A binder for this site on a nuclear transport factor 2 family protein from Polaromonas sp. faces a mixed chemical problem. The surface combines aromatic and aliphatic side chains with polar amides and backbone exposed at glycines. Covering the nonpolar parts releases water favorably, but burying a polar group without a partner costs energy.

Target sequence: MTPNMTPHALWTRYAGIWSADPATRASELQACLHEDCSYSDVNGQLVGQAALSAYMGGFQGAMSGAQFHILSAAEHHGRSLSVWELRGTGNAVLQSGKSFAALSPDGRLQHITGFFDSAIEAAR

The starting binder has 67 residues and lays two helices against the site: NEEEKEEEREIYLEIIPKLMENVEKFLEEMKKGDGDSSEDSKALIREILFMIRVIIRLLEKIEEMEQ

Structure prediction before any mutation:
Amino acid sequence: MTPNMTPHALWTRYAGIWSADPATRASELQACLHEDCSYSDVNGQLVGQAALSAYMGGFQGAMSGAQFHILSAAEHHGRSLSVWELRGTGNAVLQSGKSFAALSPDGRLQHITGFFDSAIEAAR
Amino acid sequence: NEEEKEEEREIYLEIIPKLMENVEKFLEEMKKGDGDSSEDSKALIREILFMIRVIIRLLEKIEEMEQ
Repeated sequence: MTPNMTPHALWTRYAGIWSADPATRASELQACLHEDCSYSDVNGQLVGQAALSAYMGGFQGAMSGAQFHILSAAEHHGRSLSVWELRGTGNAVLQSGKSFAALSPDGRLQHITGFFDSAIEAAR
Repeated sequence: NEEEKEEEREIYLEIIPKLMENVEKFLEEMKKGDGDSSEDSKALIREILFMIRVIIRLLEKIEEMEQ
């Protein structure tokens, strides 16, 4: 039985892993991502939940206190898109972007690709 | 408004040195660790690249405010 989450709820839960208590990371990854998953952005590619978990851990050290906020999300035909902001001290927007994912048959994120906005485009 | 821009600028100037310190910490981690696999080194590099991207973005925002 797969969970029935809205696209916004799914992306928000996934985004939360990047700043949440590390003790919860493994269970939250399994709730949000298929076991056969991948993650990519301009800086590189990662395959599998273990590699992503390690990267998220490093991210929390690098970007301590920063949190992703999902501004909007949509889905169709087994694919989903989210629009997000990474916010730090004083709600400063450190980076914004869009992330695209294939959805697994049970509705979890599977192959995630992130795209970072430029500073100028993010203001629009 | 002008007051909100000045507050944002001050926040950015507070964040940037902290990120630079973290870049240095991650670089030092790369030097210390024999990085038993290329995957460990790639992960550290990705974090450094992301932090540098944020630093550049914040500097660009400050430059726009000064125009």

All structures and binding changes here are computed from modelled interfaces, not measured. Each variant is compared with the template, the best design up to that point.

## Variant 1: F26H

Binder Phe26, in the first helix, lies against target Gly58, Gly61 and Ala62. With histidine there, predicted binding is much weaker, and the complex cannot be modelled reliably. This flat patch probably suits a nonpolar ring better than one that needs hydrogen-bond partners.

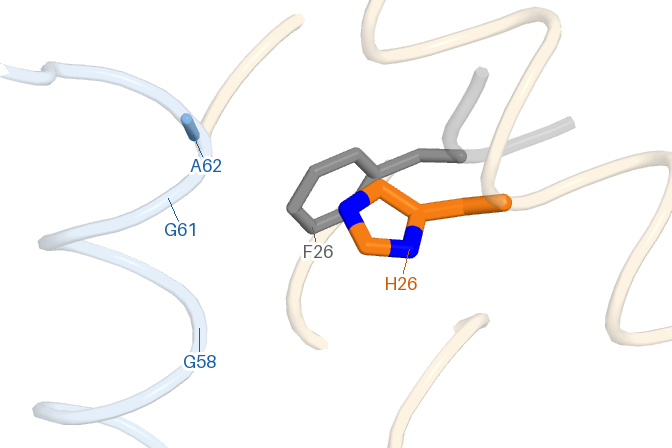
F26H, overlaid on the template's pose near target Gly58, Gly61 and Ala62, with the old side chain gray, the new one orange and target residues blue. In every panel, a dashed line is a polar contact in that particular model; the text follows the consensus of the predictions, so the two can differ.

## Variant 2: R46F

Binder Arg46, in the second helix, touches target Leu46 and Tyr55 and hydrogen-bonds to the Gln45 backbone. R46F is predicted to weaken binding. The ring touches target Asn43 through Leu46 as well as Tyr55, and contacts appear elsewhere, but the hydrogen bond is gone. A rigid ring may fit less comfortably than a flexible chain.

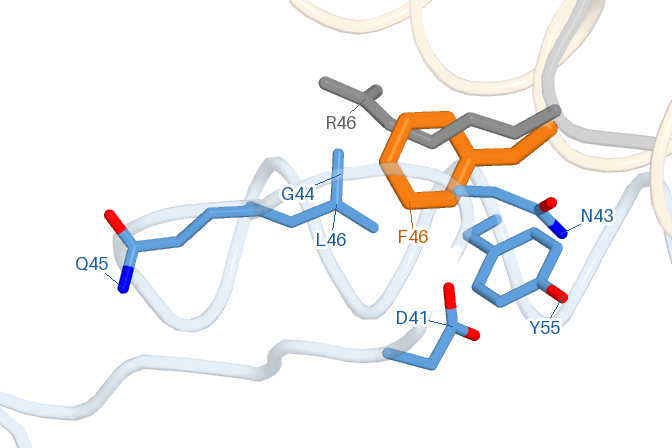
R46F beside target Asn43, Gly44, Gln45, Leu46 and Tyr55.

## Variant 3: I11V/E47Q

Binder Ile11 grazes target Thr89, Gly90 and Ala92, while Glu47 rests on Tyr55, Gly58 and Phe59 and hydrogen-bonds to the Phe59 backbone. Predicted binding is essentially unchanged, so the template stays. Val11 remains peripheral, and Gln47 keeps the same neighbors, bonding instead to the Tyr55 backbone. Unless the edits offset each other, the negative charge seems dispensable.

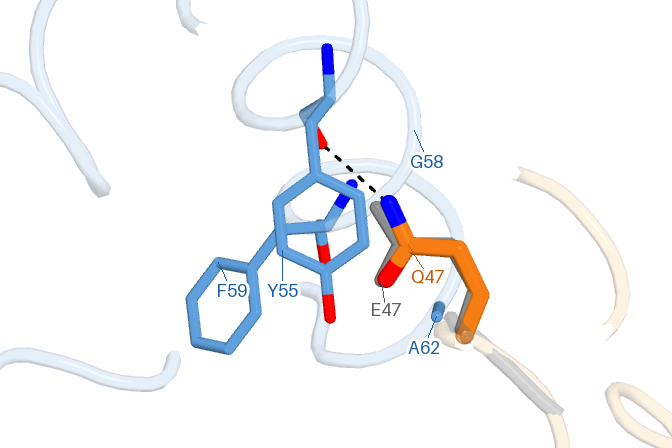
E47Q with target Tyr55, Gly58, Phe59 and Ala62.

## Variant 4: R46T

Threonine replaces the binder arginine that reaches target Gln45, Leu46 and Tyr55. The variant is predicted to bind far more weakly. Thr46 touches only target Asn43 and Tyr55. It is probably too short to span this surface, and its β-branch is also poorly suited to a helix.

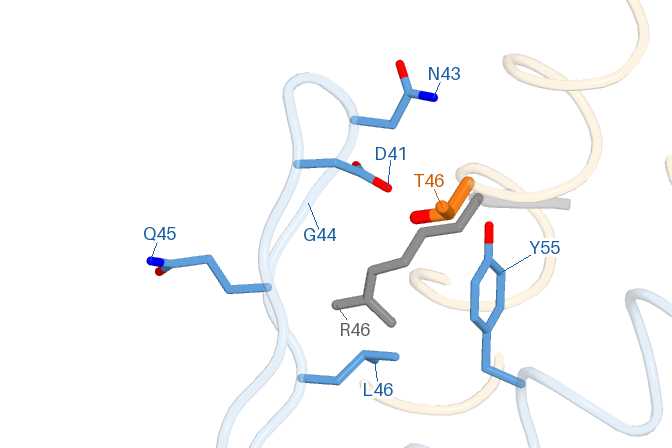
R46T near target Asn43, Gln45, Leu46 and Tyr55.

## Variant 5: I11H

Binder Ile11 sits at the rim, skimming target Thr89, Gly90 and Ala92. I11H is predicted to diminish binding sharply. His11 settles against Gly90, and the contacts do not explain so large a loss.

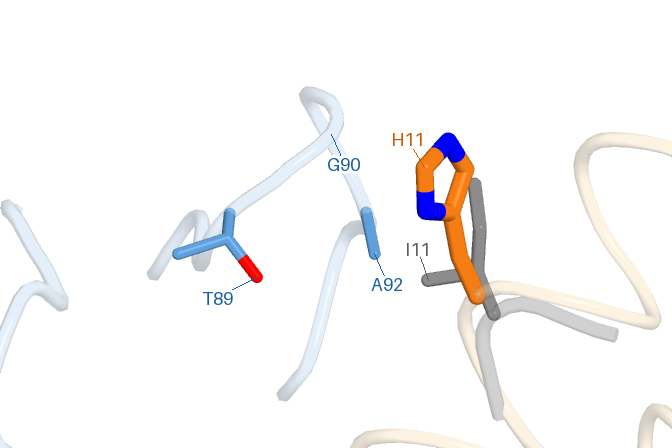
I11H beside target Thr89, Gly90 and Ala92.

## Variant 6: E47R/R53Y

Binder Glu47 lies over target Tyr55, Gly58 and Phe59, and binder Arg53 touches Phe116. Predicted binding is greatly reduced, and no dependable bound arrangement emerges. A long cation may be unwelcome against the target helix, but the tyrosine could also be responsible.

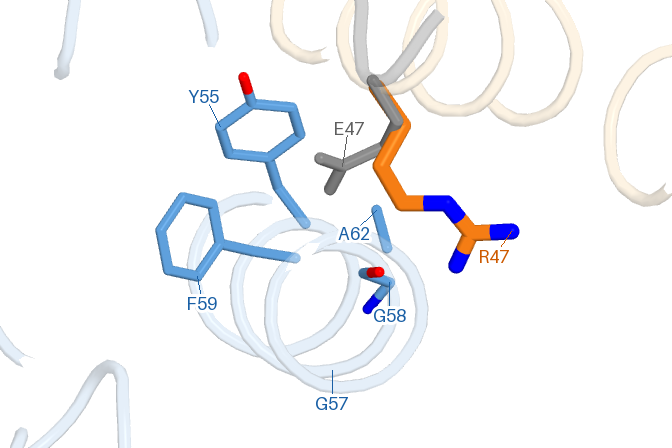
E47R, overlaid on the template's pose near target Tyr55, Gly58, Phe59 and Ala62.

## Variant 7: E47G

This edit removes the binder side chain covering target Tyr55, Gly58 and Phe59. Predicted binding is weaker. Gly47 only brushes target Ala62, and new contacts from binder Arg53 to Val42 and Asn43 do not compensate. The aromatic patch probably needs covering, and glycine may also loosen the helix.

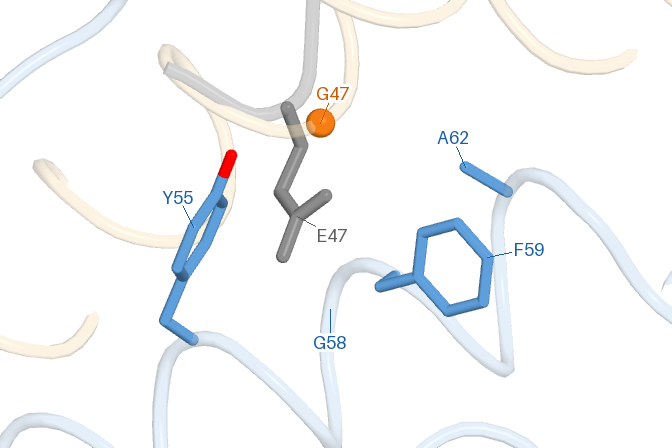
E47G with target Tyr55, Gly58, Phe59 and Ala62.

## Variant 8: A43I/R53Q

Binder Ala43 just reaches target Tyr55, while Arg53 leans on Phe116. The pair of edits is predicted to strengthen binding, and this variant becomes the template. Ile43 packs against target Ala54 and Tyr55, and Gln53 trades the Phe116 contact for a hydrogen bond to target Asn43. Added nonpolar burial and amide pairing are both plausible causes, but their contributions cannot be separated.

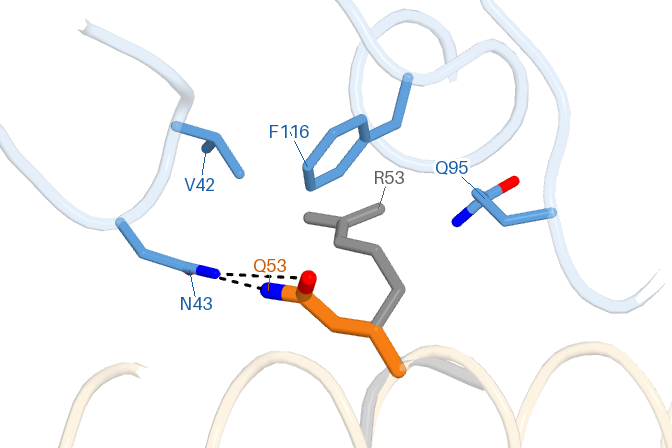
R53Q among target Val42, Asn43, Gln95 and Phe116.

## Variant 9: F26G

Glycine replaces the binder ring lying over target Gly58, Gly61 and Ala62. Predicted binding is much weaker. Gly26 makes no lasting contact, binder Ile15 leaves target Thr89, and Glu47 loses its hold on Phe59. Together with F26H, this suggests that a large nonpolar group here steadies the wider interface.

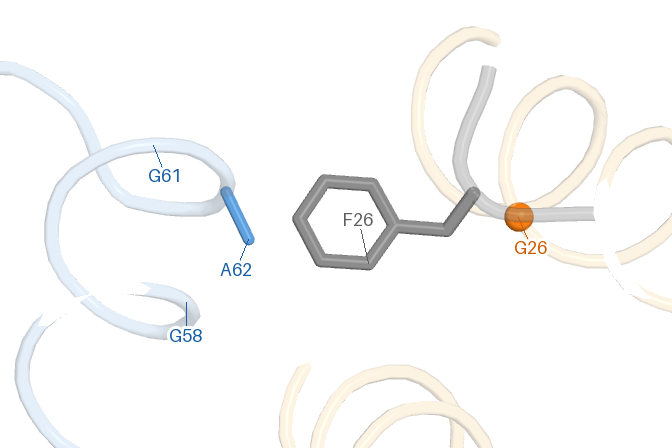
F26G opposite target Gly58, Gly61 and Ala62.

## Variant 10: E47K

Binder Glu47, against target Tyr55, Gly58 and Phe59, now has its charge reversed with no accompanying edit. This is predicted to weaken binding severely, and the binder's placement becomes uncertain. The result echoes the arginine variant and suggests that this patch tolerates positive charge poorly.

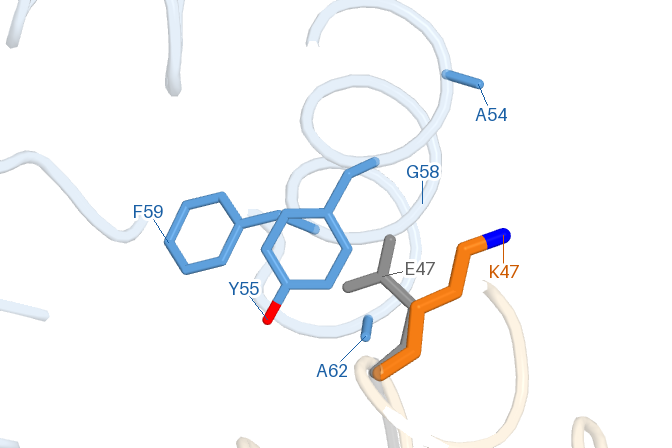
E47K near target Ala54, Tyr55, Gly58, Phe59 and Ala62.

## Variant 11: I43F/R46Y

Binder Ile43 contacts target Ala54 and Tyr55, and Arg46 runs along target Gly44, Leu46 and Tyr55. With both made aromatic, predicted binding is greatly reduced. Phe43 leaves Tyr55 to touch target Leu46, Ala51 and Ala54, while Tyr46 keeps arginine's neighbors and adds Asn43. Two rings a helical turn apart may crowd this region, though neither can be blamed alone.

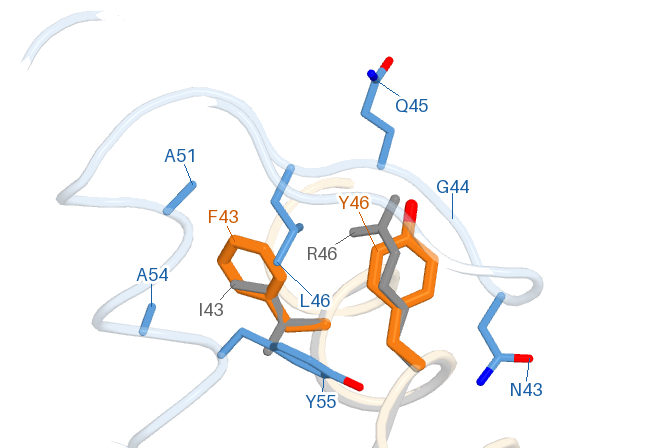
I43F/R46Y around target Asn43, Leu46, Ala51, Ala54 and Tyr55.

## Variant 12: Y12W

Binder Tyr12, in the first helix, rests on target Ala92. The tryptophan variant is predicted to bind far more weakly. Trp12 only skims Ala92, Val93 and Leu94. Although some contacts form elsewhere, binder Arg57 loses its hydrogen bond to the Val93 backbone, Ile15 leaves Thr89, and Glu47 stops packing against Phe59. The larger ring probably shifts the binder's seating.

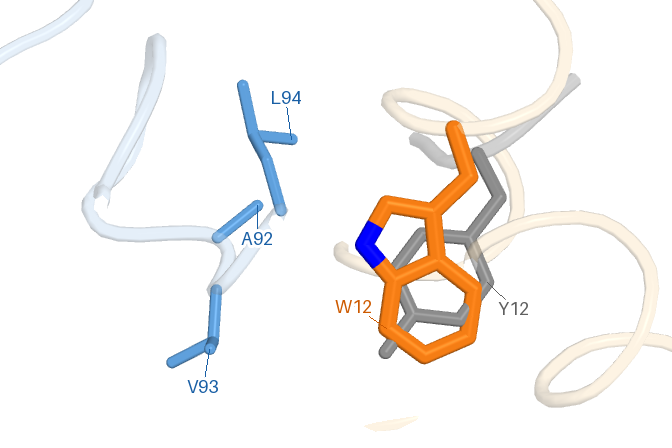
Y12W beside target Ala92, Val93 and Leu94.

## Variant 13: L49Q

Binder Leu49, in the second helix, touches target Asn43. Glutamine leaves predicted binding about the same, and the edit is not kept. Gln49 makes the same contact, suggesting a partly exposed position that accepts a polar group.

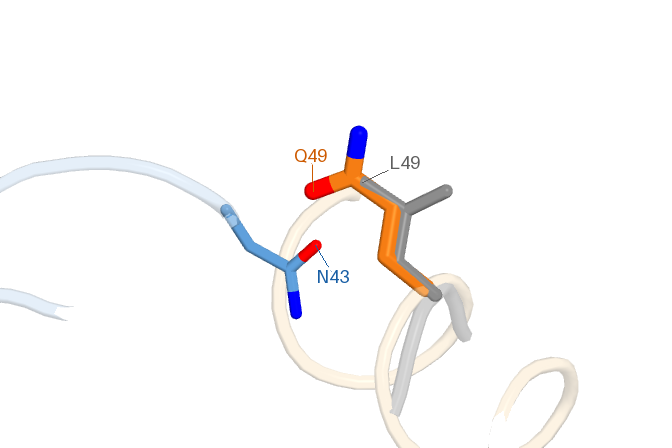
L49Q next to target Asn43.

## Variant 14: E47L

Leucine replaces binder Glu47, which covers target Tyr55, Gly58 and Phe59 and bonds to the Phe59 backbone. Predicted binding is improved, making this the new template. Leu47 packs against the same residues without the hydrogen bond. It probably covers the aromatic patch without the cost of stripping water from a polar group, a cost glutamine would still pay.

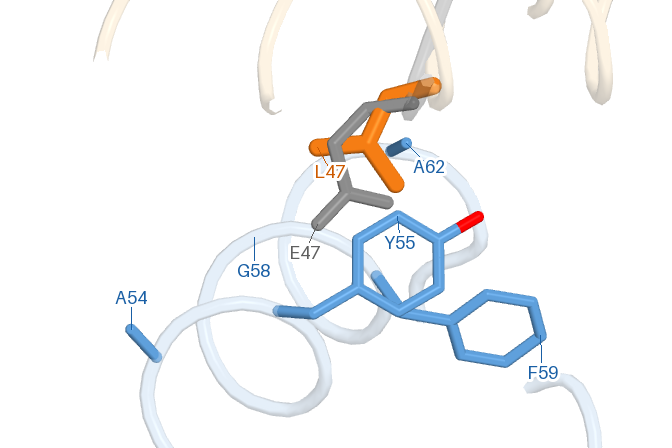
E47L against target Ala54, Tyr55, Gly58, Phe59 and Ala62.

## Variant 15: L49F

Binder Leu49, whose target partner is Asn43, becomes phenylalanine. Predicted binding is practically unchanged, and leucine stays. The ring finds no additional partner, so this position appears fairly indifferent to size as well as polarity.

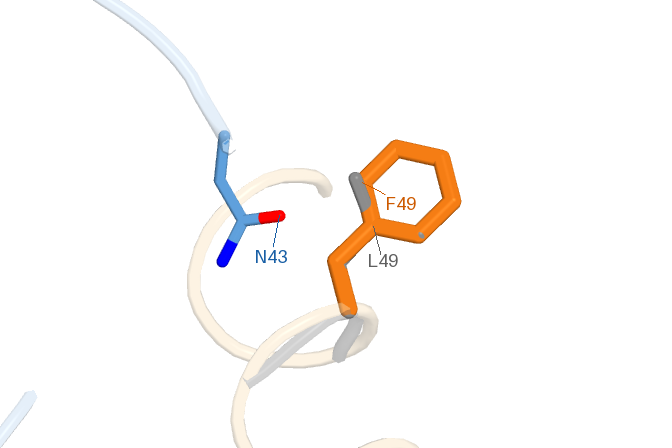
L49F next to target Asn43.

## Variant 16: R46M

In the current template, binder Arg46 touches target Asn43, Gly44, Leu46 and Tyr55 and hydrogen-bonds to the Gln45 backbone. R46M is predicted to boost binding and is kept. Met46 preserves the packing, while binder Lys42 takes over the bond to Gln45. Methionine likely succeeds by offering the reach that threonine lacks and the flexibility that rings lack, without burying a charge.

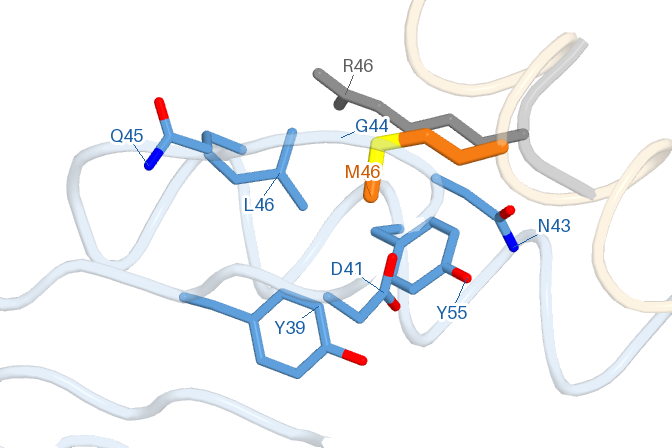
R46M among target Asn43, Gly44, Gln45, Leu46 and Tyr55.

## What the target wants

The best design carries A43I/R46M/E47L/R53Q. Its interface is modelled with confidence, and it is predicted to bind much more tightly than the starting binder.

Final sequence: NEEEKEEEREIYLEIIPKLMENVEKFLEEMKKGDGDSSEDSKILIMLILFMIQVIIRLLEKIEEMEQ

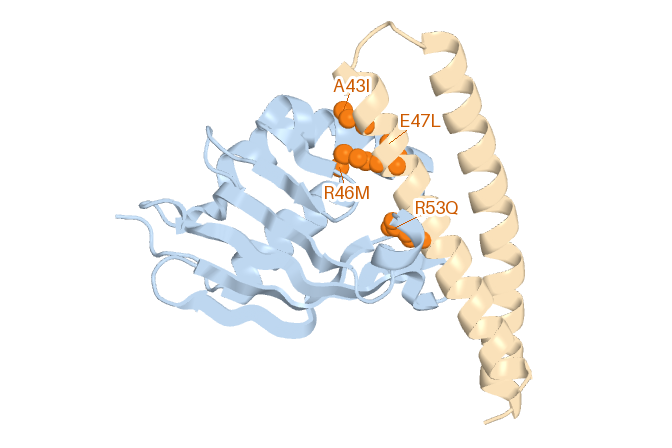
The final complex, with the target pale blue, the binder pale orange and the changed side chains as orange spheres.

The predictions favor nonpolar, nonaromatic side chains around target Tyr55. Binder position 47 does best with leucine and position 46 with long, flexible methionine. Isoleucine at 43 extends this cluster, although it is supported only jointly with glutamine at 53, which bonds to target Asn43. On the first helix, the predictions favor keeping Phe26 against target Ala62, Tyr12 against Ala92, and isoleucine or possibly valine at 11. Position 49 is permissive.

Other modelled contacts are never tested by an edit. Binder Phe50 sits among target Phe59, Met63, Leu86 and Phe116, while Ile15, Leu19, Met51, Val54 and Leu58 cover the surface around target Ala62, Met63 and Leu94. Binder Asn22, Lys42 and Arg57 hydrogen-bond to the target backbone.

The predictions disfavor positive charge or glycine at binder position 47, threonine or rings at 46, histidine or glycine at 26, histidine at 11 and tryptophan at 12. Overall, they favor side chains that match the shape of each nonpolar patch, with polar groups placed where they have a partner.